# Mutating a minibinder against a Panacea domain-containing protein

This site poses a problem of mixed chemistry. Aliphatic side chains on the target's strands lie near a helix bearing charged and polar groups, flanked by loops with aromatic rings. A binder has to cover the greasy surfaces while replacing the hydrogen bonds that polar groups would otherwise make with water.

The target was a Panacea domain-containing protein from Comamonadaceae: MSYSAYAVANAFIRRAKEGKIFNLSPMKLQKLLFFAQAWHIKHTEGHEPLLDDTFARWAHGPVVPSLYHEFKAFGFRDINREATTLAIGPEMDVSVNIPIIPETDHSAWGLVDAIIHKYGRLSATALSAMTHQEGSAWAKKSSDGSPITIEDILADETIK

The starting design, and first parent, was a 77-residue minibinder: QFGQFTDEEILEKLKKIAPDLLAAGINAYAIIQLFQKNVPDLAKYAEFRELIAALREAVRQSDREVPRRFGYWGPNQ

Predicted structure:
Amino acid sequence: MSYSAYAVANAFIRRAKEGKIFNLSPMKLQKLLFFAQAWHIKHTEGHEPLLDDTFARWAHGPVVPSLYHEFKAFGFRDINREATTLAIGPEMDVSVNIPIIPETDHSAWGLVDAIIHKYGRLSATALSAMTHQEGSAWAKKSSDGSPITIEDILADETIK
Amino acid sequence: QFGQFTDEEILEKLKKIAPDLLAAGINAYAIIQLFQKNVPDLAKYAEFRELIAALREAVRQSDREVPRRFGYWGPNQ
């Protein structure tokens, strides 16, 4: 099952509040999200992405632009709130919602926790450098804002 | 399930509340996406072009407050 980038981001933010991730800055969050997407795509052989949002090629690695705008005010500081979305309801009312991964989706939470185990102690800078490696999905083009496709991730030689 | 509301009615509502959303700390990019999500053919409504342009400028201004190496996106931006 695919989730919005905001829902998966909120799963990582929840784990940070529980003390399971340190230094969860906006850049670190983006990289952890990318590795969660990449490992899921590899595991499902491209049949189903974890995030239904696309990463763009920015100078410091893969970025979901909506989440960049959501959290950019934190700069290099730790994120201390959930990502929120806006929706218009059936009575033309506007609501602010917190997208989540349901606690009952043990598969999705298992993946989030595996990514934390593998990458969560690395700095944002180290994670960014890993996304730039030769053979990586990001490195197939310049930092031109182009989307990183499922095909790019399947071909990524660095996710192993 | 908004069959009872026209695109114009939705756009007028969004135009009315956009200042309140900004004042509440909602980023301008999220407001633009709310417009686009609810009115997919937004470009055909020229009467809202000035509002959308103002929101896009607010996005650009907020990017000027972020350190370059963090807020950078690809060439020609």
């Amino acid at each position: 099952m695919s989730y919005s980038a905001y829902a998966v981001a909120n799963a990582f933010i929840r784990r940070a509040k529980e003390g399971k991730i340190f230094n969860l800055s906006p850049m670190k969050l983006q990289k952890l999200l990318f590795f969660a997407q990449a490992w899921h795509i590899k595991h499902t052989e491209g049949h189903e992405p974890l995030l239904d949002d696309t990463f763009a090629r920015w100078a410091h690695g893969p970025v979901v632009p909506s989440l960049y705008h959501e959290f950019k005010a934190f700069g290099f500081r730790d994120i201390n709130r959930e990502a929120t979305t806006l929706a218009i309801g059936p009575e033309m009312d506007v609501s602010v919602n917190i997208p989540i991964i349901p606690e009952t989706d043990h598969s999705a939470w298992g993946l989030v926790d595996a990514i934390i185990h593998k990458y969560g102690r690395l700095s944002a800078t180290a994670l960014s450098a890993m996304t730039h490696q030769e053979g990586s999905a990001w490195a197939k083009k310049s930092s031109d804002g182009s989307p990183i496709t499922i095909e790019d991730i399947l071909a990524d030689e660095t996710i192993k | 399930q908004f069959g009872q509301f026209t695109d114009e009615e939705i756009l007028e509502k969004l135009k009315k509340i956009a200042p309140d959303l900004l004042a509440a700390g909602i980023n301008a990019y999220a407001i633009i996406q709310l417009f686009q999500k609810n009115v997919p053919d937004l470009a055909k409504y020229a009467e809202f072009r000035e509002l959308i342009a103002a929101l896009r400028e607010a996005v650009r201004q907020s990017d000027r407050e972020v350190p370059r190496r963090f807020g950078y996106w690809g060439p020609n931006q």

All structures and binding outcomes here were computed, and none was measured. Each step mutated the parent, meaning the best design so far. Residues belong to the binder unless assigned to the target.

## Ile26Phe + Asn27Arg + Asp63Phe + Arg69Phe

This variant was likely a far poorer binder than the parent. No reliable complex emerged. In the parent, loop residue Asn27 hydrogen-bonded to target Glu70, while Asp63 in helix 3 hydrogen-bonded to target Tyr68 and formed a salt bridge with target Lys72. Phenylalanine can do neither of Asp63's jobs, which may have contributed.

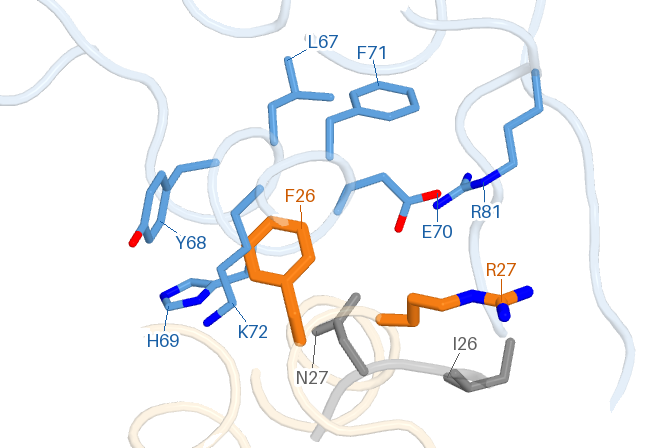
Asn27Arg and Ile26Phe on the parent's pose near target His69 and Glu70, with old side chains gray, new ones orange and target residues blue. Each close-up shows one of several predicted models, with close polar atoms joined by dashes; some don't hold up in repeat predictions, and the text doesn't count them.

## Ile10Phe + Tyr29Ile + Ile31Met + Gly71Tyr

The variant was predicted to be a much weaker binder than the parent. Its placement was uncertain. Ile10 in helix 1 had rested on target Met92, and Tyr29 in helix 2 on target Ser66 and His69. Losing the Tyr29 ring was one possible cause.

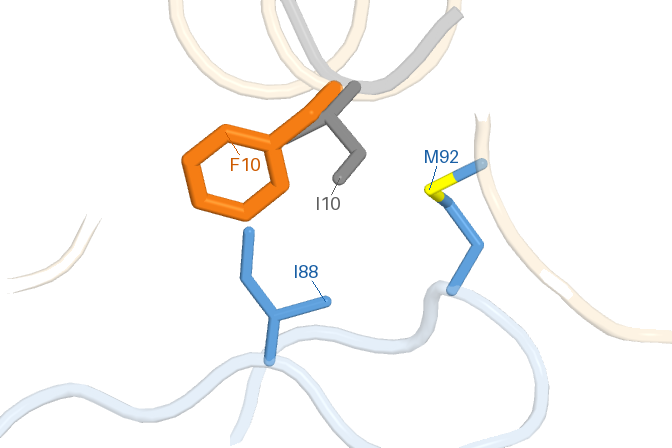
Ile10Phe on the parent's pose, with target Ile88 and Met92.

## Phe5Leu + Gln33Met + Asp63Asn

Per the model, these mutations probably impaired recognition of the target. Leu5, in the N-terminal loop, lost the phenylalanine's contact with target Met92, and position 33 stayed outside the interface. Neutral Asn63 hydrogen-bonded to target Lys72 but gave up the salt bridge and the bond to target Tyr68, suggesting that the charge mattered.

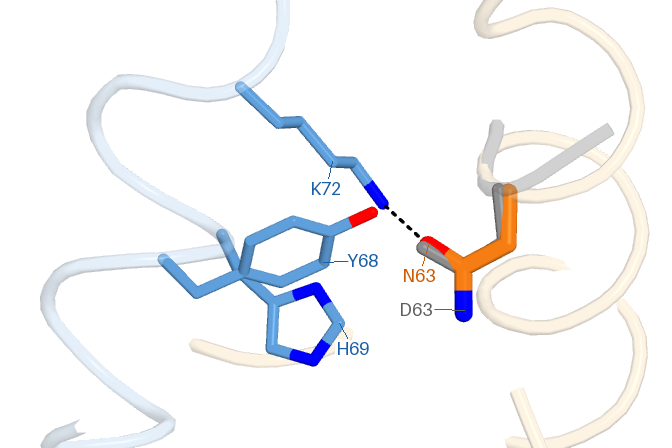
Asp63Asn with target Tyr68, His69 and Lys72.

## Ser62Gly + Pro67Trp + Phe70Val

In the prediction, this variant bound about as strongly as the parent, which was retained. Gly62 lost the serine's hydrogen bond to target Lys72, and Trp67 lost the proline's contact with target Phe76. Val70 still met that ring and also reached target Gly75. New hydrogen bonds from Val59 and Arg69 may have compensated.

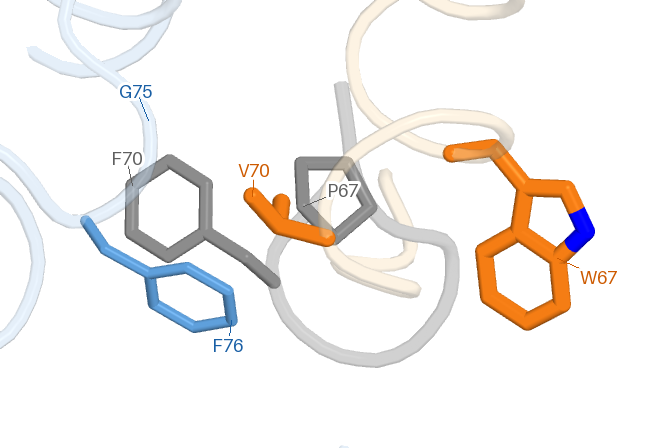
Phe70Val and Pro67Trp with target Gly75 and Phe76, the parent overlaid on the new pose.

## Phe5Tyr + Lys13Ser + Leu14Gln + Tyr29Asp

Predicted binding moved sharply downward. The model could not settle on a complex. Lys13 and Leu14 in helix 1 had covered target Met92 and Ile88, respectively. Their polar replacements offered less hydrocarbon to these greasy partners, and the Tyr29 ring was again removed.

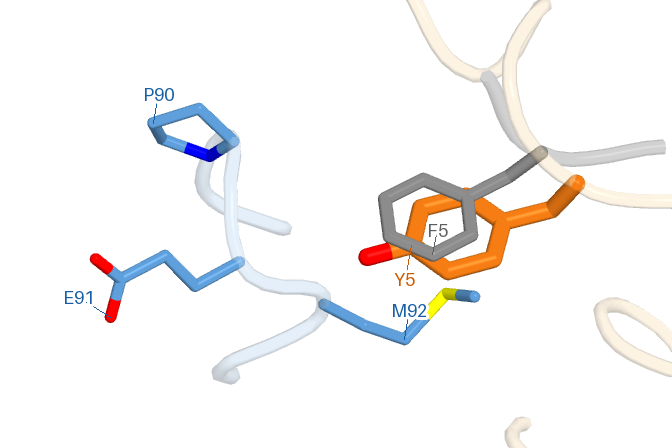
Phe5Tyr on the parent's pose, with target Pro90, Glu91 and Met92.

## Phe2Leu + Ile26Phe + Asp63Asn + Trp73Leu

These mutations likely made a far poorer binder. Without a dependable structure, only the parent's contacts offered clues: Phe2 had lain across target Ile88, Gly89 and Pro90, and Trp73 against target Trp58. Rings were thus removed near both ends of the chain, along with the charge at position 63.

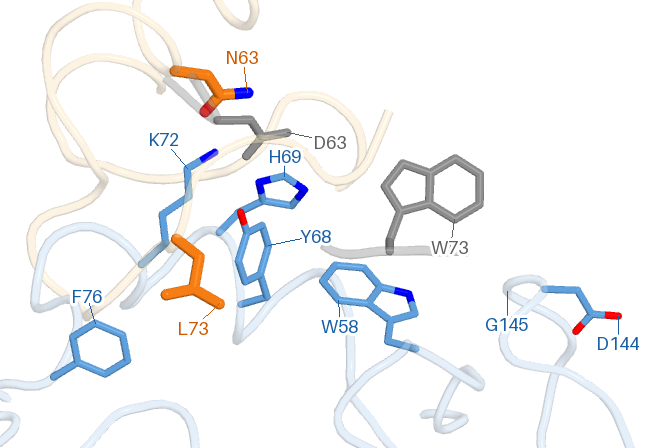
Trp73Leu and Asp63Asn on the parent's pose, with target Trp58, Tyr68 and Lys72.

## Ile10Tyr + Ile26Glu + Val59Ala + Pro67Ile

This variant was modelled as much weaker than the parent. Tyr10 added target Ile88 to the existing contact with target Met92. However, Glu26 only grazed target Leu86, which isoleucine had covered, Ile67 left target Phe76, and Asn27 lost its hydrogen bond. A carboxylate beside a leucine was plausibly a poor match.

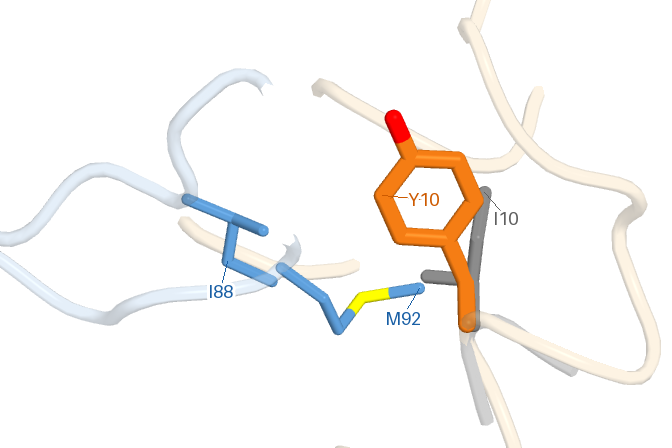
Ile10Tyr with target Ile88 and Met92.

## Phe5Tyr + Leu21Tyr + Ser62Thr + Phe70Leu

According to the model, recognition probably suffered. Tyr5 and Thr62 preserved their predecessors' contacts, and Tyr21 in helix 1 gained packing against target Leu86 and Val94. Leu70 only brushed target Phe76, and Trp73 left target Trp58, so the cost may have arisen in the C-terminal loop.

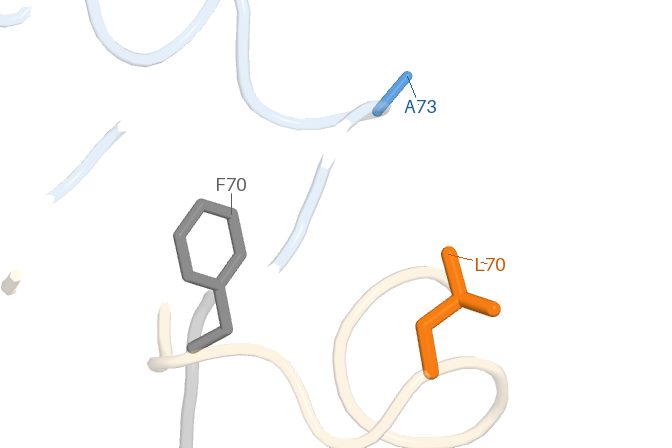
Phe70Leu with target Ala73, the parent overlaid on the new pose.

## Phe2Tyr + Ile10Val + Tyr29Val + Ala30Arg

The variant appeared, computationally, to bind far less strongly than the parent. No trustworthy arrangement was found. Val29 lacked the ring that had met target His69, and Arg30 introduced bulk and charge where alanine had just reached target Leu86. Either could have disturbed the seating of helix 2.

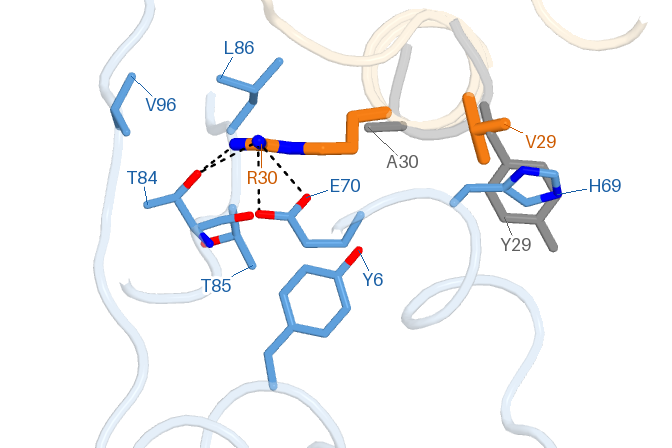
Ala30Arg and Tyr29Val with target His69, Glu70 and Leu86.

## Phe5Ser + Leu21Phe + Tyr72Phe

The expected direction for binding was downward. Phe21 reached target Leu86 and Val94, and Phe72 exchanged target Ala59 for a pocket including target Pro26, Met27 and Tyr68. These gains apparently failed to offset the losses: little Ser5 no longer touched target Met92, and Trp73 left target Trp58.

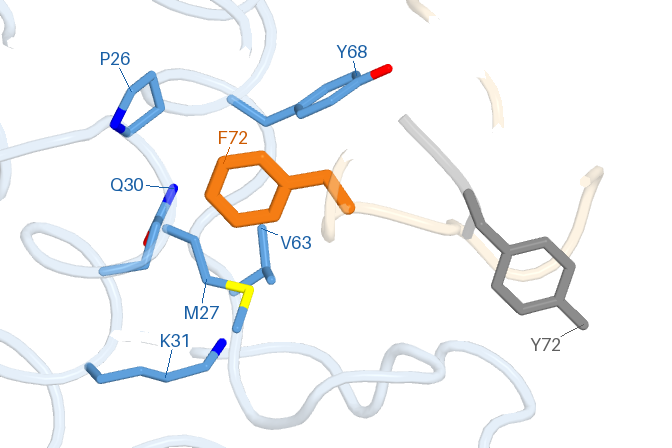
Tyr72Phe with target Pro26, Met27, Val63 and Tyr68, the parent overlaid on the new pose.

## Ile10Trp + Phe70Tyr + Asn76Pro

This variant was likely a better binder, and it became the parent. Trp10 spanned target Ile88 and Met92, while Tyr70 kept the contact with target Phe76. Whereas Asn76 had made no lasting contact, Pro76 settled against target Trp58, Asp144 and Gly145, and Trp73 shifted from target Trp58 toward target Pro26. Proline stiffens a backbone and packs well on aromatic rings, so it may have secured the tail, although its effect was not isolated.

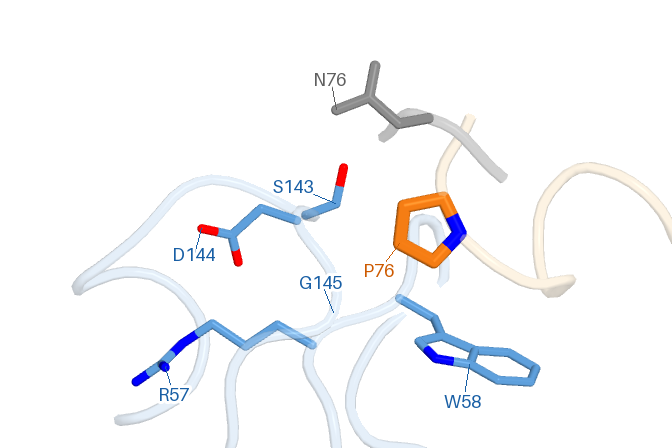
Asn76Pro with target Trp58, Asp144 and Gly145, the earlier binder overlaid on the new pose.

## Phe5Tyr + Lys13Tyr + Ile26Trp

Predicted binding was no different from the parent's, and the mutations were not kept. Tyr5 preserved packing on target Glu91 and Met92, Tyr13 added a hydrogen bond to the backbone of target Met92, and Trp26 extended from target Leu86 to target Thr84 and Val96. Asn27 lost its bond to target Glu70, perhaps cancelling these gains.

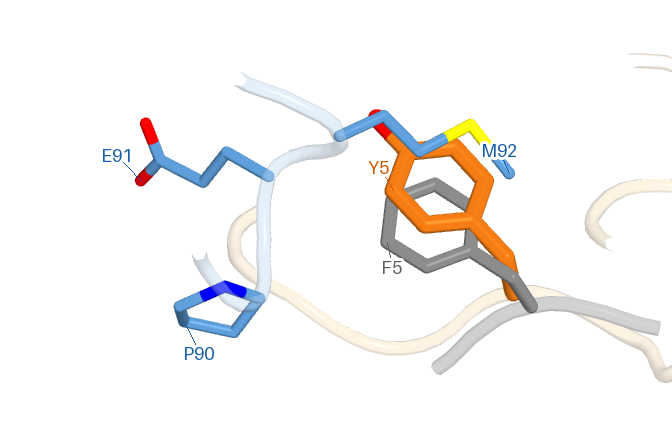
Phe5Tyr with target Pro90, Glu91 and Met92.

## Trp10Ile + Arg69Lys + Trp73Pro

Per the model, this combination probably weakened recognition. Ile10 only skimmed target Ile88 and Met92, and Lys69 lost the arginine's contact with target Phe76. Trp73 had lain among target Pro26, Met27, His60 and Tyr68, whereas proline reached only target Met27 and His60, presumably being too small for the pocket.

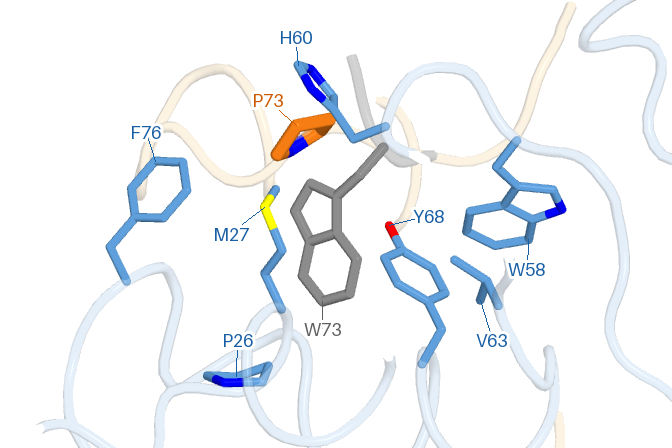
Trp73Pro with target Pro26, Met27, His60 and Tyr68.

## Tyr29Thr + Leu34Ile + Val66Trp + Trp73Glu

This variant seemed, in the model, to bind much less strongly than the parent. Its pose was unresolved. Glu73 put charge where an indole had packed, Trp66 added bulk where valine had met target Lys72, and Tyr29 again lost its ring. Any of these could have contributed.

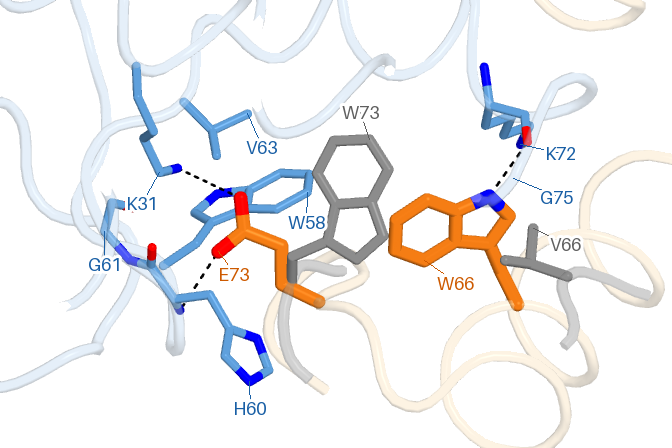
Trp73Glu and Val66Trp with target Trp58, His60 and Lys72.

## Leu34Ile + Asp63Asn + Tyr70Asn

Computed binding went down. Ile34 in helix 2 kept target Leu86 and Ile88 but lost target Ala87 and Val94, perhaps because it branches closer to the backbone than leucine. Asn63 again kept only a hydrogen bond to target Lys72, and polar Asn70 abandoned target Phe76.

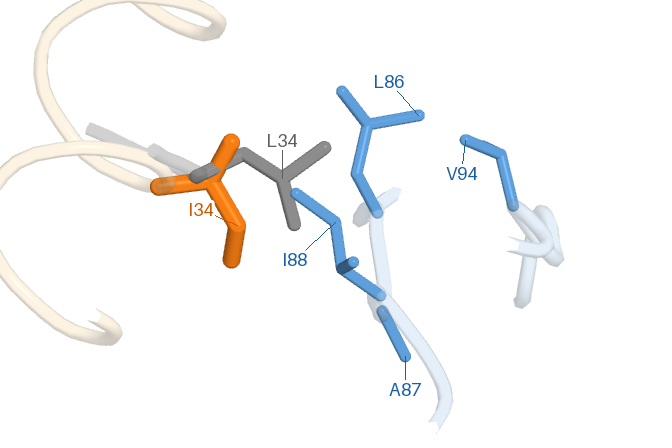
Leu34Ile with target Leu86, Ala87, Ile88 and Val94.

## Ile17Val + Leu21Lys + Asp63Ala + Tyr72Gln

The result was likely a far poorer binder than the parent. No convincing complex was obtained. Ile17 and Leu21 had both covered target Val94, so shortening one and charging the other may have spoiled that hydrophobic patch. Ala63 also removed the partner of target Tyr68 and Lys72.

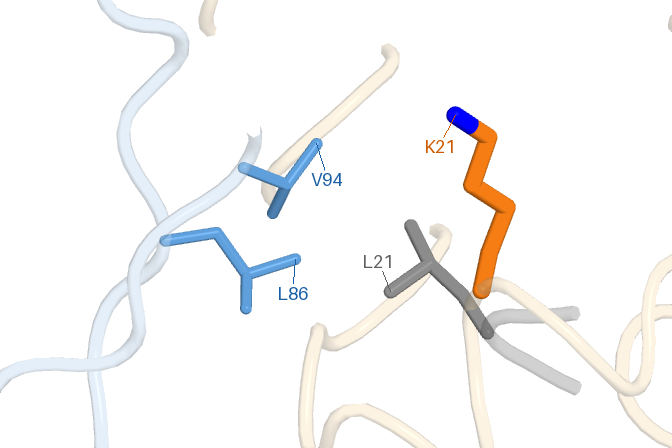
Leu21Lys on the parent's pose, with target Leu86 and Val94.

## Trp10Ile + Pro19Ala + Asp41Gly + Tyr45Lys

This variant was predicted to be a stronger binder and replaced the parent. Ile10 kept target Met92 but released target Ile88. Phe2 and Leu14 also met target Met92, and Pro67 gained target Phe76. Positions 19, 41 and 45 made no stable target contact before or after, so the contacts did not readily explain the gain. Alanine suits a helix better than proline, and glycine can ease a turn, so the effect may have come through the binder's fold.

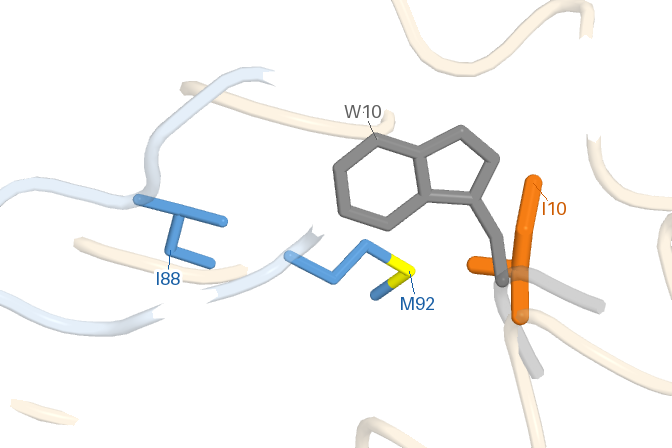
Trp10Ile with target Ile88 and Met92.

## Gln4Met + Phe5Tyr + Lys13Thr + Ser62Arg

The model indicated that recognition was probably impaired. Tyr5 and Thr13 stayed on target Met92, but Met4 lost the glutamine's hydrogen bond to the backbone of target Pro90. Arg62 replaced a hydrogen bond to target Lys72 with packing alone, bringing like charges together, which may have been unfavorable.

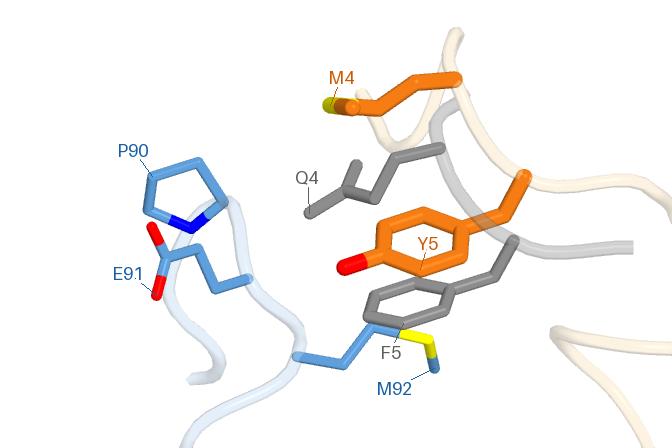
Phe5Tyr and Gln4Met with target Pro90, Glu91 and Met92.

## Phe5Ser + Lys13Arg + Asn27Gln + Arg68Asn

The modelled variant seemed to bind less strongly than the parent. Arg13 added a hydrogen bond to the backbone of target Glu91, but Ser5 again left target Met92. Gln27 lost the bond to target Glu70 and most contact with target His69, suggesting that the shorter amide fitted better. Asn68 gave up only a marginal contact with target Phe76.

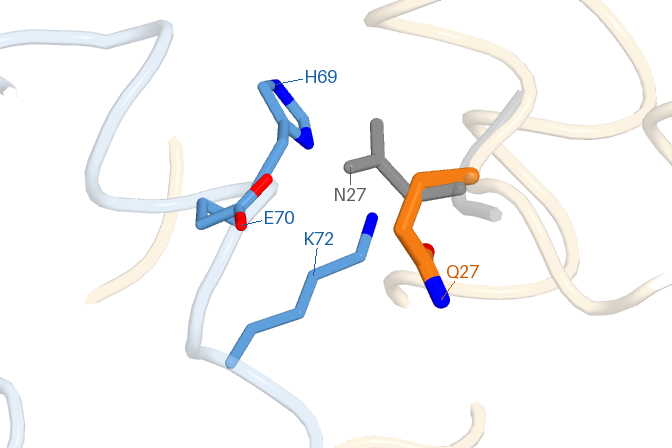
Asn27Gln with target His69, Glu70 and Lys72.

## The final design and the target's preferences

The best design came from the Trp10Ile + Pro19Ala + Asp41Gly + Tyr45Lys step. With Ile10 restored, it differed from the start by Pro19Ala + Asp41Gly + Tyr45Lys + Phe70Tyr + Asn76Pro. It was predicted to bind far better than the start, through a confidently modelled interface.

Final sequence: QFGQFTDEEILEKLKKIAADLLAAGINAYAIIQLFQKNVPGLAKKAEFRELIAALREAVRQSDREVPRRYGYWGPPQ

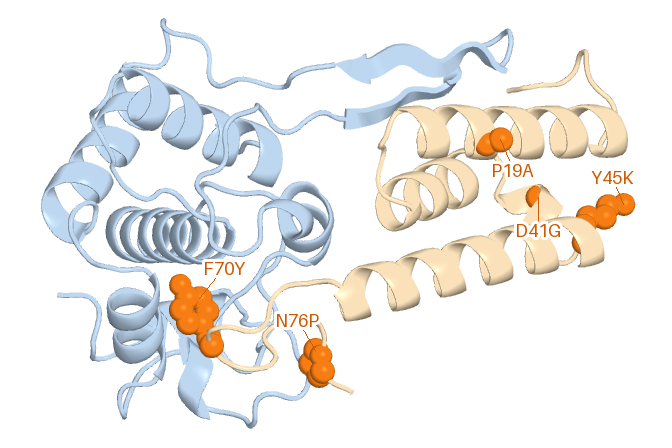
The final complex, with the target pale blue, the binder pale orange and side chains differing from the start as orange spheres.

Because mutations came in groups, each positional preference is an inference. Over target Leu86, Ile88, Met92 and Val94, the predictions favored hydrophobic cover from Phe2, Phe5, Ile10, Leu14, Ile17, Leu21 and Leu34. Position 5 held its contact with an aromatic ring, but not with leucine or serine. Extra bulk at position 10 was dispensable.

At the target helix, they favored Asp63 for target Tyr68 and Lys72, Asn27 for target Glu70, and Tyr29 against target Ser66 and His69. Every variant replacing Asp63 scored as a predicted loss, and every variant replacing Tyr29 lacked a reliable pose. Ser62 was less clear, since glycine was tolerated in one combination.

In the C-terminal loop, they favored Tyr70 against target Phe76, a large ring such as Trp73 among target Pro26, Met27, His60 and Tyr68, and Pro76 against target Trp58. They disfavored neutralizing Asp63, shrinking Tyr29 or Trp73, and placing charges against the target's aliphatic strand residues.